# Design review of a minibinder against a Cellulomonas DUF6318 protein

The target was a DUF6318 domain-containing protein from Cellulomonas.

Target sequence: MATPSADGAAAAASYFISLYPYAYATGDTAEWATMSGAQCAFCTRTRDGVSRVHDGDGRVTGGAIDIHEARGTELDAGRWYSAKVIATEAPSTETDASGSRVSASEGGRYAFEVALTYASDGWTVDAVDVNPADAG

Starting binder sequence: MSKKKRRKIKRFLRILKKVLPVIGDFLESVERARKPGLSSHPFLHAPEPNYQFVYVLLRRAFEAYAEVL

Predicted starting complex, target first:
């Protein structure tokens, strides 16, 4: 069980972001849902997106996340934290049940701004906003 | 002013002082994201931020302030 800290928030955010390509590749959203806050729109949109693909017998390949930097900030000790994570996402492809490509992404370098709550003995993600990041 | 209220005000101010620079950094990132050439992503539903990050941080600061009242 991790002690709440700015570094712990950075680690939790990085872990959560890394679940994103796993959820899309497998359809397994259990851990994503466990960490998702009830009002986190990004968290819900991702789960809905995964369900859309997998309920239609589609597939997603690629999209691996490579974390370059993660920095946490303590907003209220032991309770509220934020994290900024810089990562690249590999190219990805969605195919439908017939194997036809329905969408693709070239990936990119992104900054994730994450709001987190620590409670009981776990982290909850309350918000995520994603911005493109310049190379560097 | 009671000791309990004074401690709550100090906590609110500490939270606000932490939140504002984080929001400032986020808004600077949004400014940079206005540059053309950035692609949409099938997993990331919005190429532009939805600002929920800002809303959550501000709401938390106001919740701490409401505890003072």
């Amino acid at each position: 069980m991790a002690t709440p800290s700015a570094d712990g928030a950075a680690a939790a955010a990085s872990y959560f972001i890394s679940l994103y390509p796993y959820a899309y590749a497998t359809g397994d959203t259990a851990e994503w849902a466990t960490m998702s806050g009830a009002q986190c729109a990004f968290c819900t949109r991702t789960r809905d997106g995964v369900s859309r693909v997998h309920d239609g017998d589609g597939r997603v390949t690629g999209g691996a996340i490579d974390i370059h930097e993660a920095r946490g900030t303590e907003l209220d000790a032991g309770r509220w934290y934020s994290a900024k994570v810089i990562a690249t996402e590999a190219p990805s492809t969605e195919t439908d049940a017939s194997g036809s490509r329905v969408s693709a992404s070239e990936g990119g370098r992104y900054a994730f701004e994450v709001a987190l709550t620590y409670a009981s003995d776990g982290w909850t993600v309350d918000a995520v906003d994603v911005n493109p990041a310049d190379a560097g | 002013m009671s000791k309990k209220k004074r401690r709550k005000i100090k906590r609110f101010l500490r939270i606000l002082k932490k939140v504002l620079p984080v929001i400032g950094d986020f808004l600077e990132s949004v400014e940079r994201a206005r540059k053309p050439g950035l692609s949409s992503h099938p997993f990331l539903h919005a190429p532009e931020p939805n600002y929920q990050f800002v809303y959550v941080l501000l709401r938390r600061a106001f919740e701490a302030y409401a505890e003072v009242l």

Every structure and every effect on binding described here was computed, and none was measured in an experiment.

## The start of helix 2 and the face of helix 1

The first candidate, Q52H, changed binder Gln52 at the start of helix 2. This glutamine hydrogen-bonded to the backbone of target Gln39 and Ala41, lay against Cys40 and Ala127, and bonded through its own backbone to target Asp129. The swap was predicted to leave affinity about the same, and the starting design remained the incumbent. Histidine kept all of these contacts except the Ala41 bond, suggesting that its polar ring could do most of the amide's work.

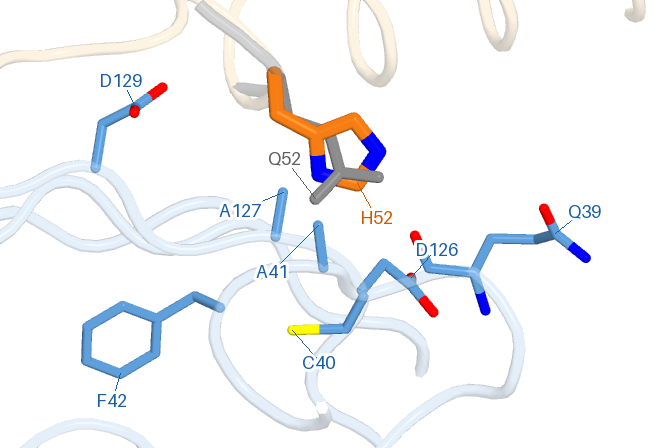
Q52H near target Gln39, Ala41 and Asp129, with the old side chain in gray, the new one in orange and target residues in blue. These views use one predicted model apiece and draw its polar contacts as dashes; a bond that most other predictions lack is treated as absent in the text.

P36K replaced binder Pro36, which sat at the end of helix 1 and had no lasting contact with the target. This candidate gave a large gain in predicted affinity and became the incumbent. Lys36 found no steady partner either, so direct contacts did not explain the gain. The following loop shifted, however: binder Pro42 met target Tyr110, and binder Phe43 traded target Tyr24 for Ile65 and Phe112. Removing proline's backbone restriction may have let the loop settle differently.

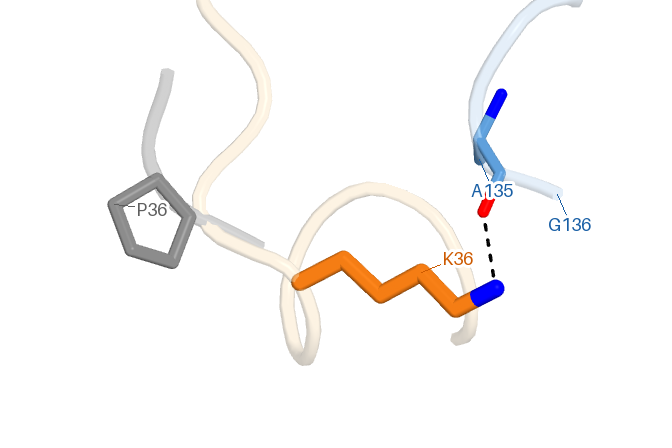
P36K near target Ala135 and Gly136, with the old binder laid onto the new pose.

The next candidate combined K18L, V22R and Q52F. In helix 1, binder Lys18 had rested on target Leu75 and binder Val22 on target Thr73, while binder Gln52 had held the backbone of target Gln39 and Ala41. The complex was predicted to bind far less tightly than the incumbent, and the swaps were dropped. The binder could not be placed reliably on the target, so no new contacts could be read and no single swap blamed.

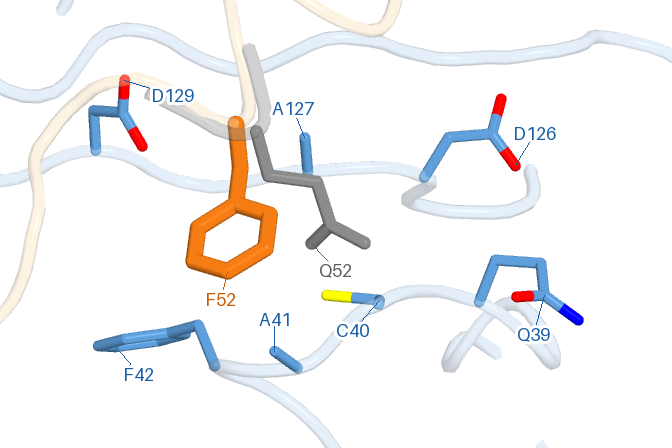
Q52F with target Gln39, Cys40, Ala41 and Asp129.

V22H changed only binder Val22, the neighbor of target Thr73. The variant showed sharply reduced binding in the prediction and was set aside. His22 formed a hydrogen bond to target Glu113, but other helix 1 contacts disappeared: binder Val19 left target Leu75, binder Phe26 left target Glu113, and binder Asp25 lost its salt bridge to target Lys84. A larger, more polar side chain probably disturbed the seating of the helix, which would also fit the result for the candidate containing V22R.

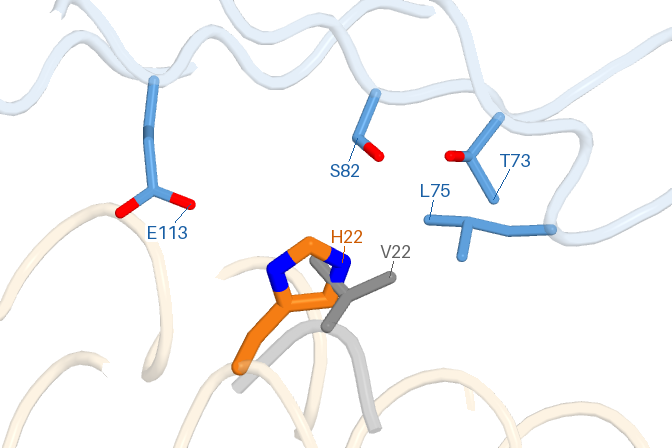
V22H among target Thr73, Leu75, Ser82 and Glu113.

S29Q, K36T and Q52F came together. Binder Ser29 had only grazed target Lys84, binder Lys36 had no regular partner, and binder Gln52 had bonded to the backbone of target Gln39 and Ala41. The computed interface was likely worse than the incumbent's, and the candidate was not kept. Binder Gln29 hydrogen-bonded to target Lys84 and the Pro132 backbone, and binder Thr36 touched target Ala135. Binder Phe52 lay against target Gln39 and Ala127 but could not replace the amide's hydrogen bonds. That was a plausible cost, although no swap was isolated.

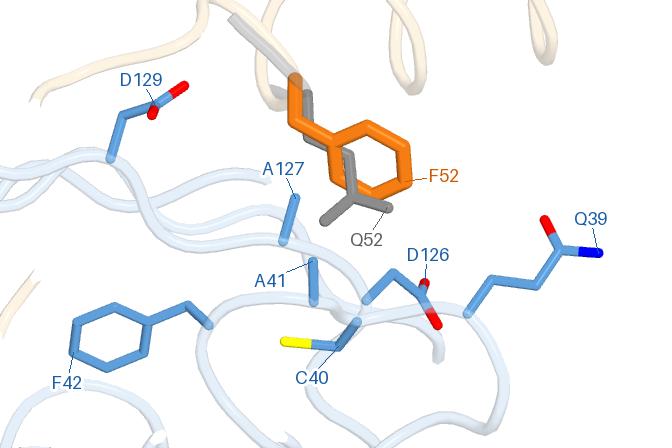
Q52F beside target Gln39, Ala41, Ala127 and Asp129.

## The connecting loop and the middle of helix 2

P49T altered the loop just before helix 2, where binder Pro49 leaned on target Asp129. The predicted outcome for binding was essentially no change, and the incumbent stayed. Thr49 made no persistent contact, so the proline's touch on the target appeared dispensable.

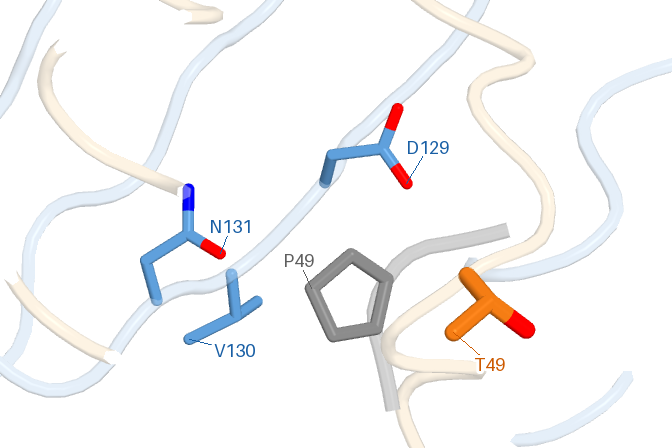
P49T near target Asp129, Val130 and Asn131.

R60W replaced a well-connected residue in helix 2. Binder Arg60 lay against target Trp80, formed a salt bridge with Asp126, and hydrogen-bonded to Thr117 and the backbone of Leu116. The swap boosted predicted affinity and was carried forward with P36K. Trp60 gave up the polar bonds and spread across target Leu75, Trp80, Ala115, Leu116 and Asp126. This largely hydrophobic patch probably suited a nonpolar side chain better than a charged one, which is costly to withdraw from water. Elsewhere, binder Arg14 gained a salt bridge to target Asp76, and binder Lys36 reached target Asp134.

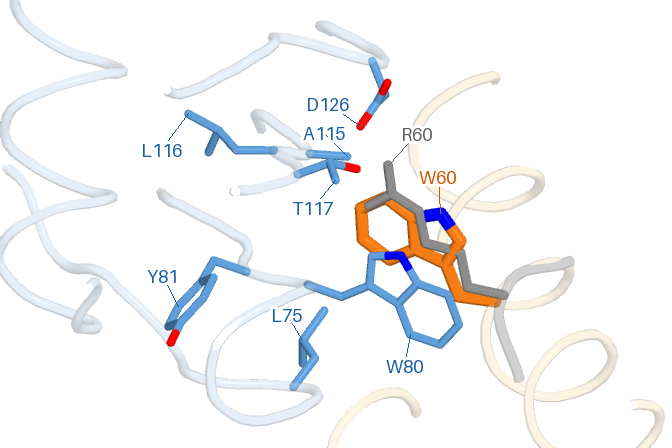
R60W among target Leu75, Trp80, Ala115, Leu116, Thr117 and Asp126.

S40P put proline in the loop at binder Ser40, which had brushed target Pro132. The candidate registered no real change in computed affinity and was not adopted. Pro40 had no stable target contact, and binder Ser29 lost a hydrogen bond to target Lys84. Neither contact seemed to matter much.

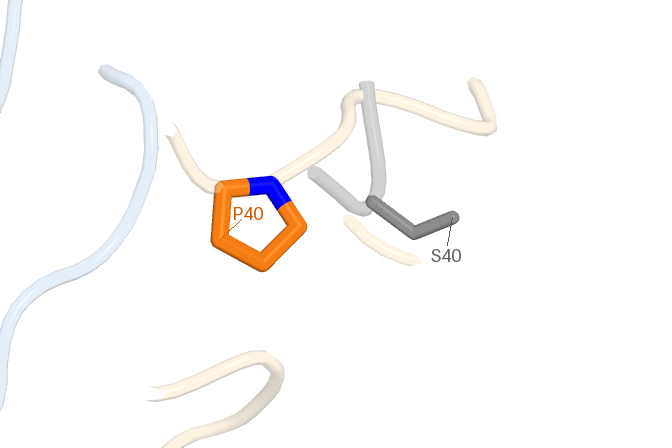
S40P with the old binder laid onto the new pose and no target residue near enough to draw.

H41S, P49T and N50G were combined in the loop. Binder His41 had lightly touched target Glu106 and Tyr110, while binder Pro49 and the Asn50 backbone had both engaged target Asp129. The modelled complex bound about as tightly as the incumbent, which was retained. Binder Ser41 had no steady partner, Thr49 rested on target Asp129, and binder Gly50 only skimmed it. The backbone bonds from binder positions 50 and 51 to that aspartate were lost, suggesting that they were not essential.

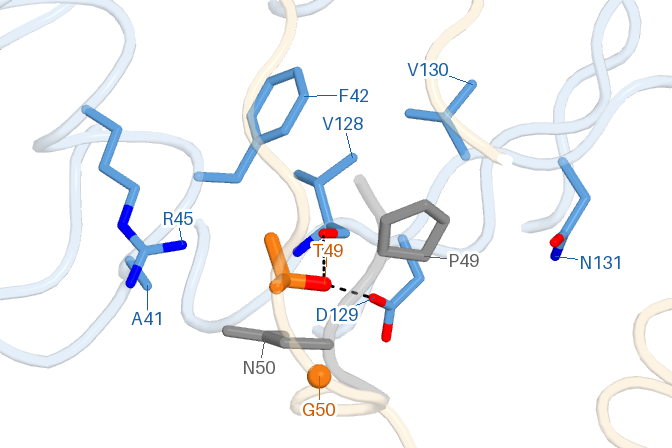
P49T and N50G near target Arg45, Val128, Asp129 and Asn131.

L44G removed the side chain of binder Leu44, a loop residue that touched target Ser92 and made a backbone hydrogen bond to target Tyr20. The variant showed roughly unchanged predicted binding and was not kept. Gly44 retained only a faint contact with target Tyr20, so the leucine probably contributed little.

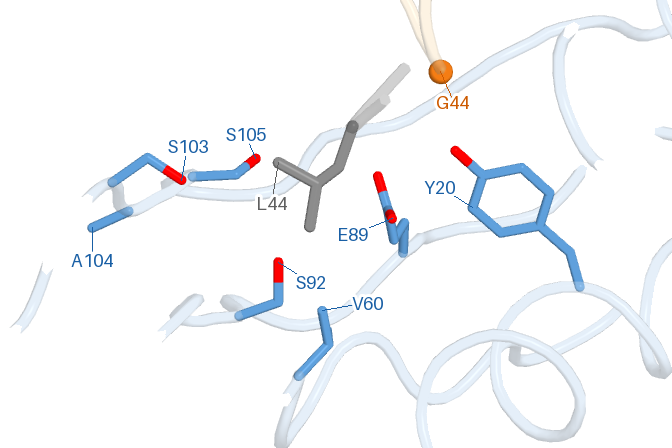
L44G near target Tyr20, Glu89 and Ser92.

L44H placed a polar ring at the same site, where binder Leu44 met target Tyr20 and Ser92. The computed interface was likely on a par with that of the incumbent, which stayed. His44 made backbone hydrogen bonds to target Tyr20 and Glu89, bonded to Ser92 and touched Ser105. The added bonds may merely have replaced bonds to water.

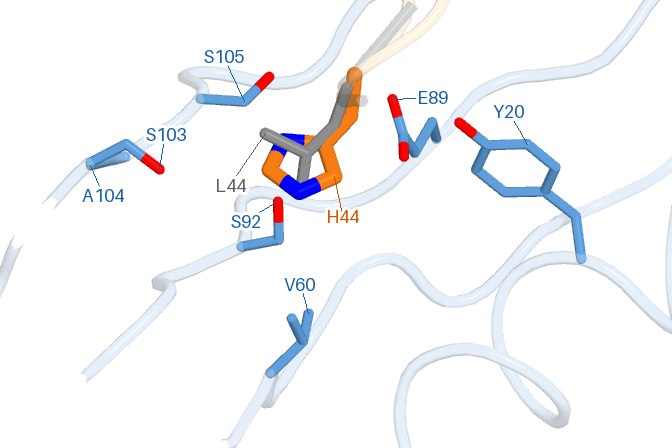
L44H with target Tyr20, Glu89, Ser92 and Ser105.

## The far end of helix 1 and the adjoining loop

V30Q lengthened binder Val30, a helix 1 residue just within reach of target Asn131. The expected result for binding was no appreciable change, and the swap was not carried forward. Gln30 lay against target Asn131 and hydrogen-bonded to it, but binder Ser29 lost its bond to target Lys84 and binder Lys36 left target Asp134. Gains and losses may have cancelled.

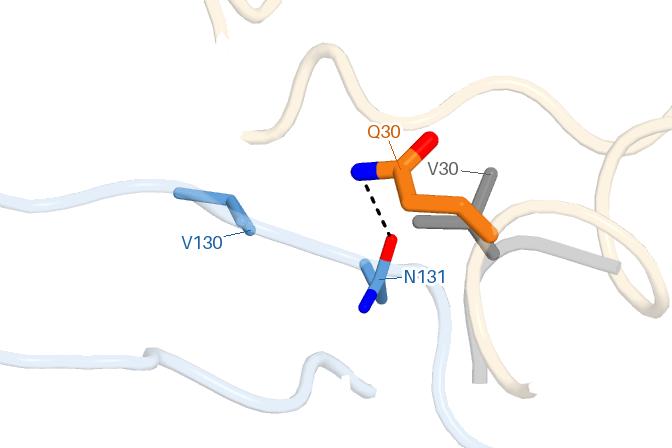
V30Q beside target Val130 and Asn131.

L44K introduced a charge in place of binder Leu44, next to target Tyr20 and Ser92. The swap spared predicted affinity without displacing the incumbent. Lys44 exchanged those contacts for one with target Ser105. With glycine, histidine and lysine all tolerated, this position appeared indifferent to side-chain size and polarity.

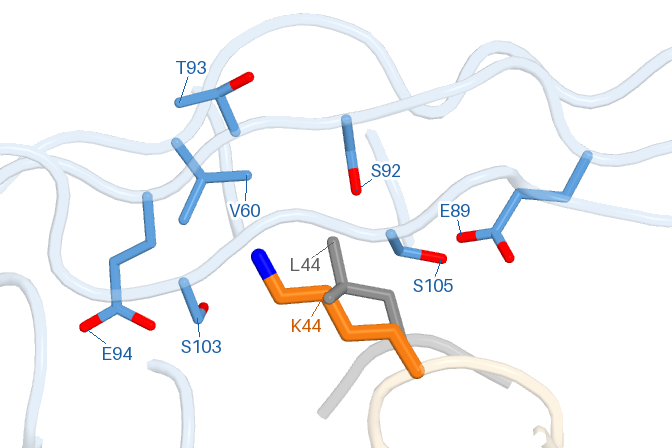
L44K near target Glu89, Ser92, Glu94 and Ser105.

S40V returned to binder Ser40 and its glancing contact with target Pro132. The candidate produced no clear change in predicted affinity, so the incumbent stood. Val40 only grazed target Val130. As with proline, the side chain probably sat too far out to matter.

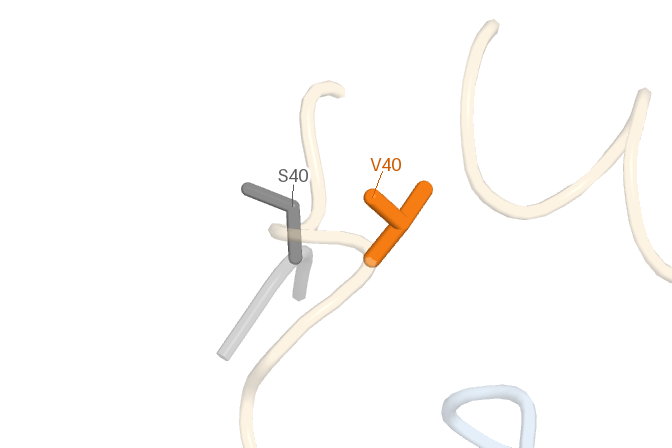
S40V with the old binder laid onto the new pose and no target residue within drawing distance.

## Helix 2 and its neighbors

W60M exchanged binder Trp60, which covered target Leu75, Trp80, Ala115, Leu116 and Asp126, for a slimmer hydrophobic residue. The complex was predicted to bind about as tightly as the incumbent, and tryptophan was retained. Met60 touched only target Trp80, while binder Val56 picked up target Asp126. Tryptophan's advantage over arginine therefore seemed to owe more to nonpolar character than to the breadth of its ring.

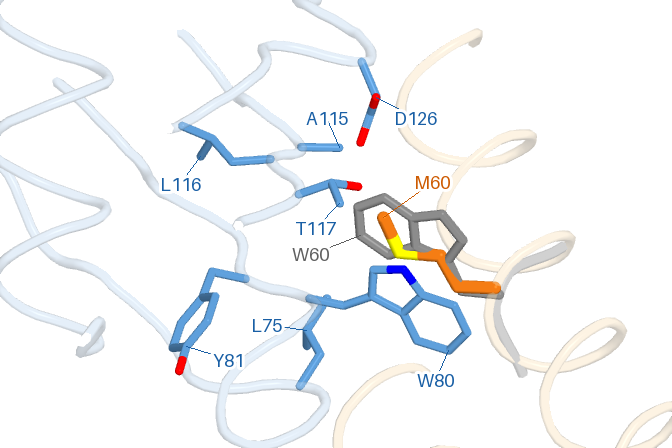
W60M among target Leu75, Trp80, Ala115 and Asp126.

V19I, P49K and E63D spanned both helices and the loop. Binder Val19 had contacted target Leu75, binder Pro49 target Asp129, and binder Glu63 target Trp80. The variant showed improved predicted binding and became the incumbent. Binder Ile19 and Asp63 kept their predecessors' partners, while Lys49 had no steady one, so the contacts did not explain the gain. Isoleucine may have filled the space beside target Leu75 better, or lysine may have benefited from the nearby negative charge of target Asp129, but no swap could be credited alone.

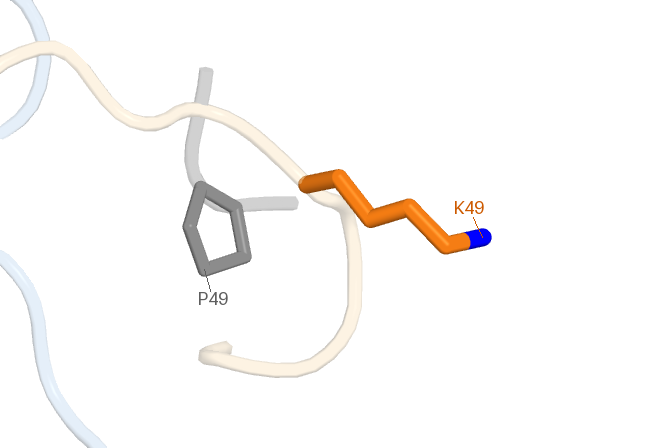
P49K with the old binder laid onto the new pose and no target residue close enough to show.

Q52K put a charged amine at binder Gln52, which still bonded to the backbone of target Gln39 and Ala41 and contacted Ala127 and Asp129. The computed interface was likely worse than the incumbent's, and the swap was dropped. Lys52 only brushed target Gln39, Ala41 and Ala127, and all the position's hydrogen bonds were gone. Binder Phe26, Ala33 and Phe53 also lost some packing. The long, charged side chain apparently could not occupy a site that had accepted glutamine and histidine.

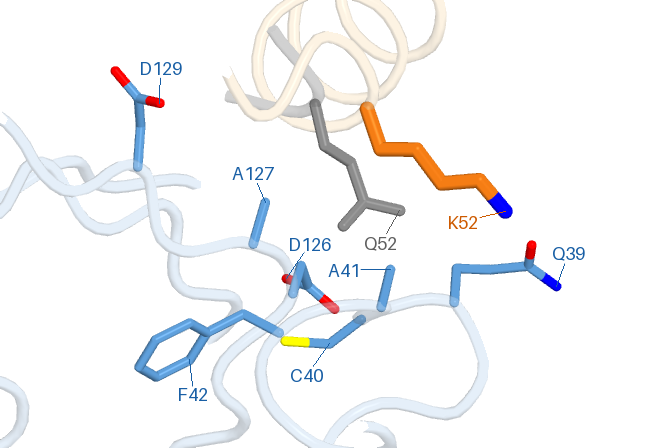
Q52K near target Gln39, Ala41, Ala127 and Asp129.

## The interface as a whole

The best design carried V19I, P36K, P49K, R60W and E63D. Its interface was confidently modelled, and its predicted binding was far better than that of the starting design.

Final binder sequence: MSKKKRRKIKRFLRILKKILPVIGDFLESVERARKKGLSSHPFLHAPEKNYQFVYVLLRWAFDAYAEVL

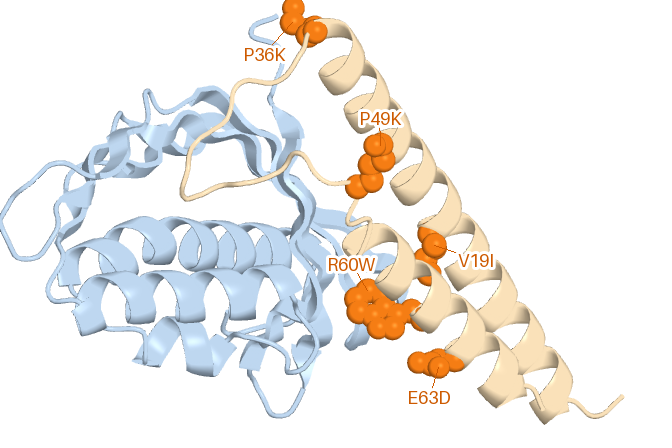
The final complex, with the target in pale blue, the binder in pale orange and the side chains that differ from the start as orange spheres.

The predictions favored an interface carried by the two helices. On helix 2, they preferred tryptophan or methionine at position 60, facing target Trp80, over arginine. At position 52, they favored glutamine or histidine, able to hydrogen-bond to the target backbone at Gln39. Binder Phe53, Val56 and Leu57 supplied further hydrophobic contact with the target's strands, although they were never varied.

On helix 1, the favored design had isoleucine at position 19 against target Leu75, a compact valine at 22, and lysine rather than proline at 36, where it ultimately formed a salt bridge with target Asp134. Binder Ile19, Lys49 and Asp63 were supported only as a set. Positions 30, 40 and 44 accepted every swap tried, without predicted benefit.

The predictions argued against larger polar residues at binder position 22 and lysine at 52, and less certainly against phenylalanine at 52, which appeared only in combinations. They gave little reward for extra hydrogen bonds at the edge of the interface, favoring instead a nonpolar side chain at 60 and a well-fitted hydrogen-bond donor at 52.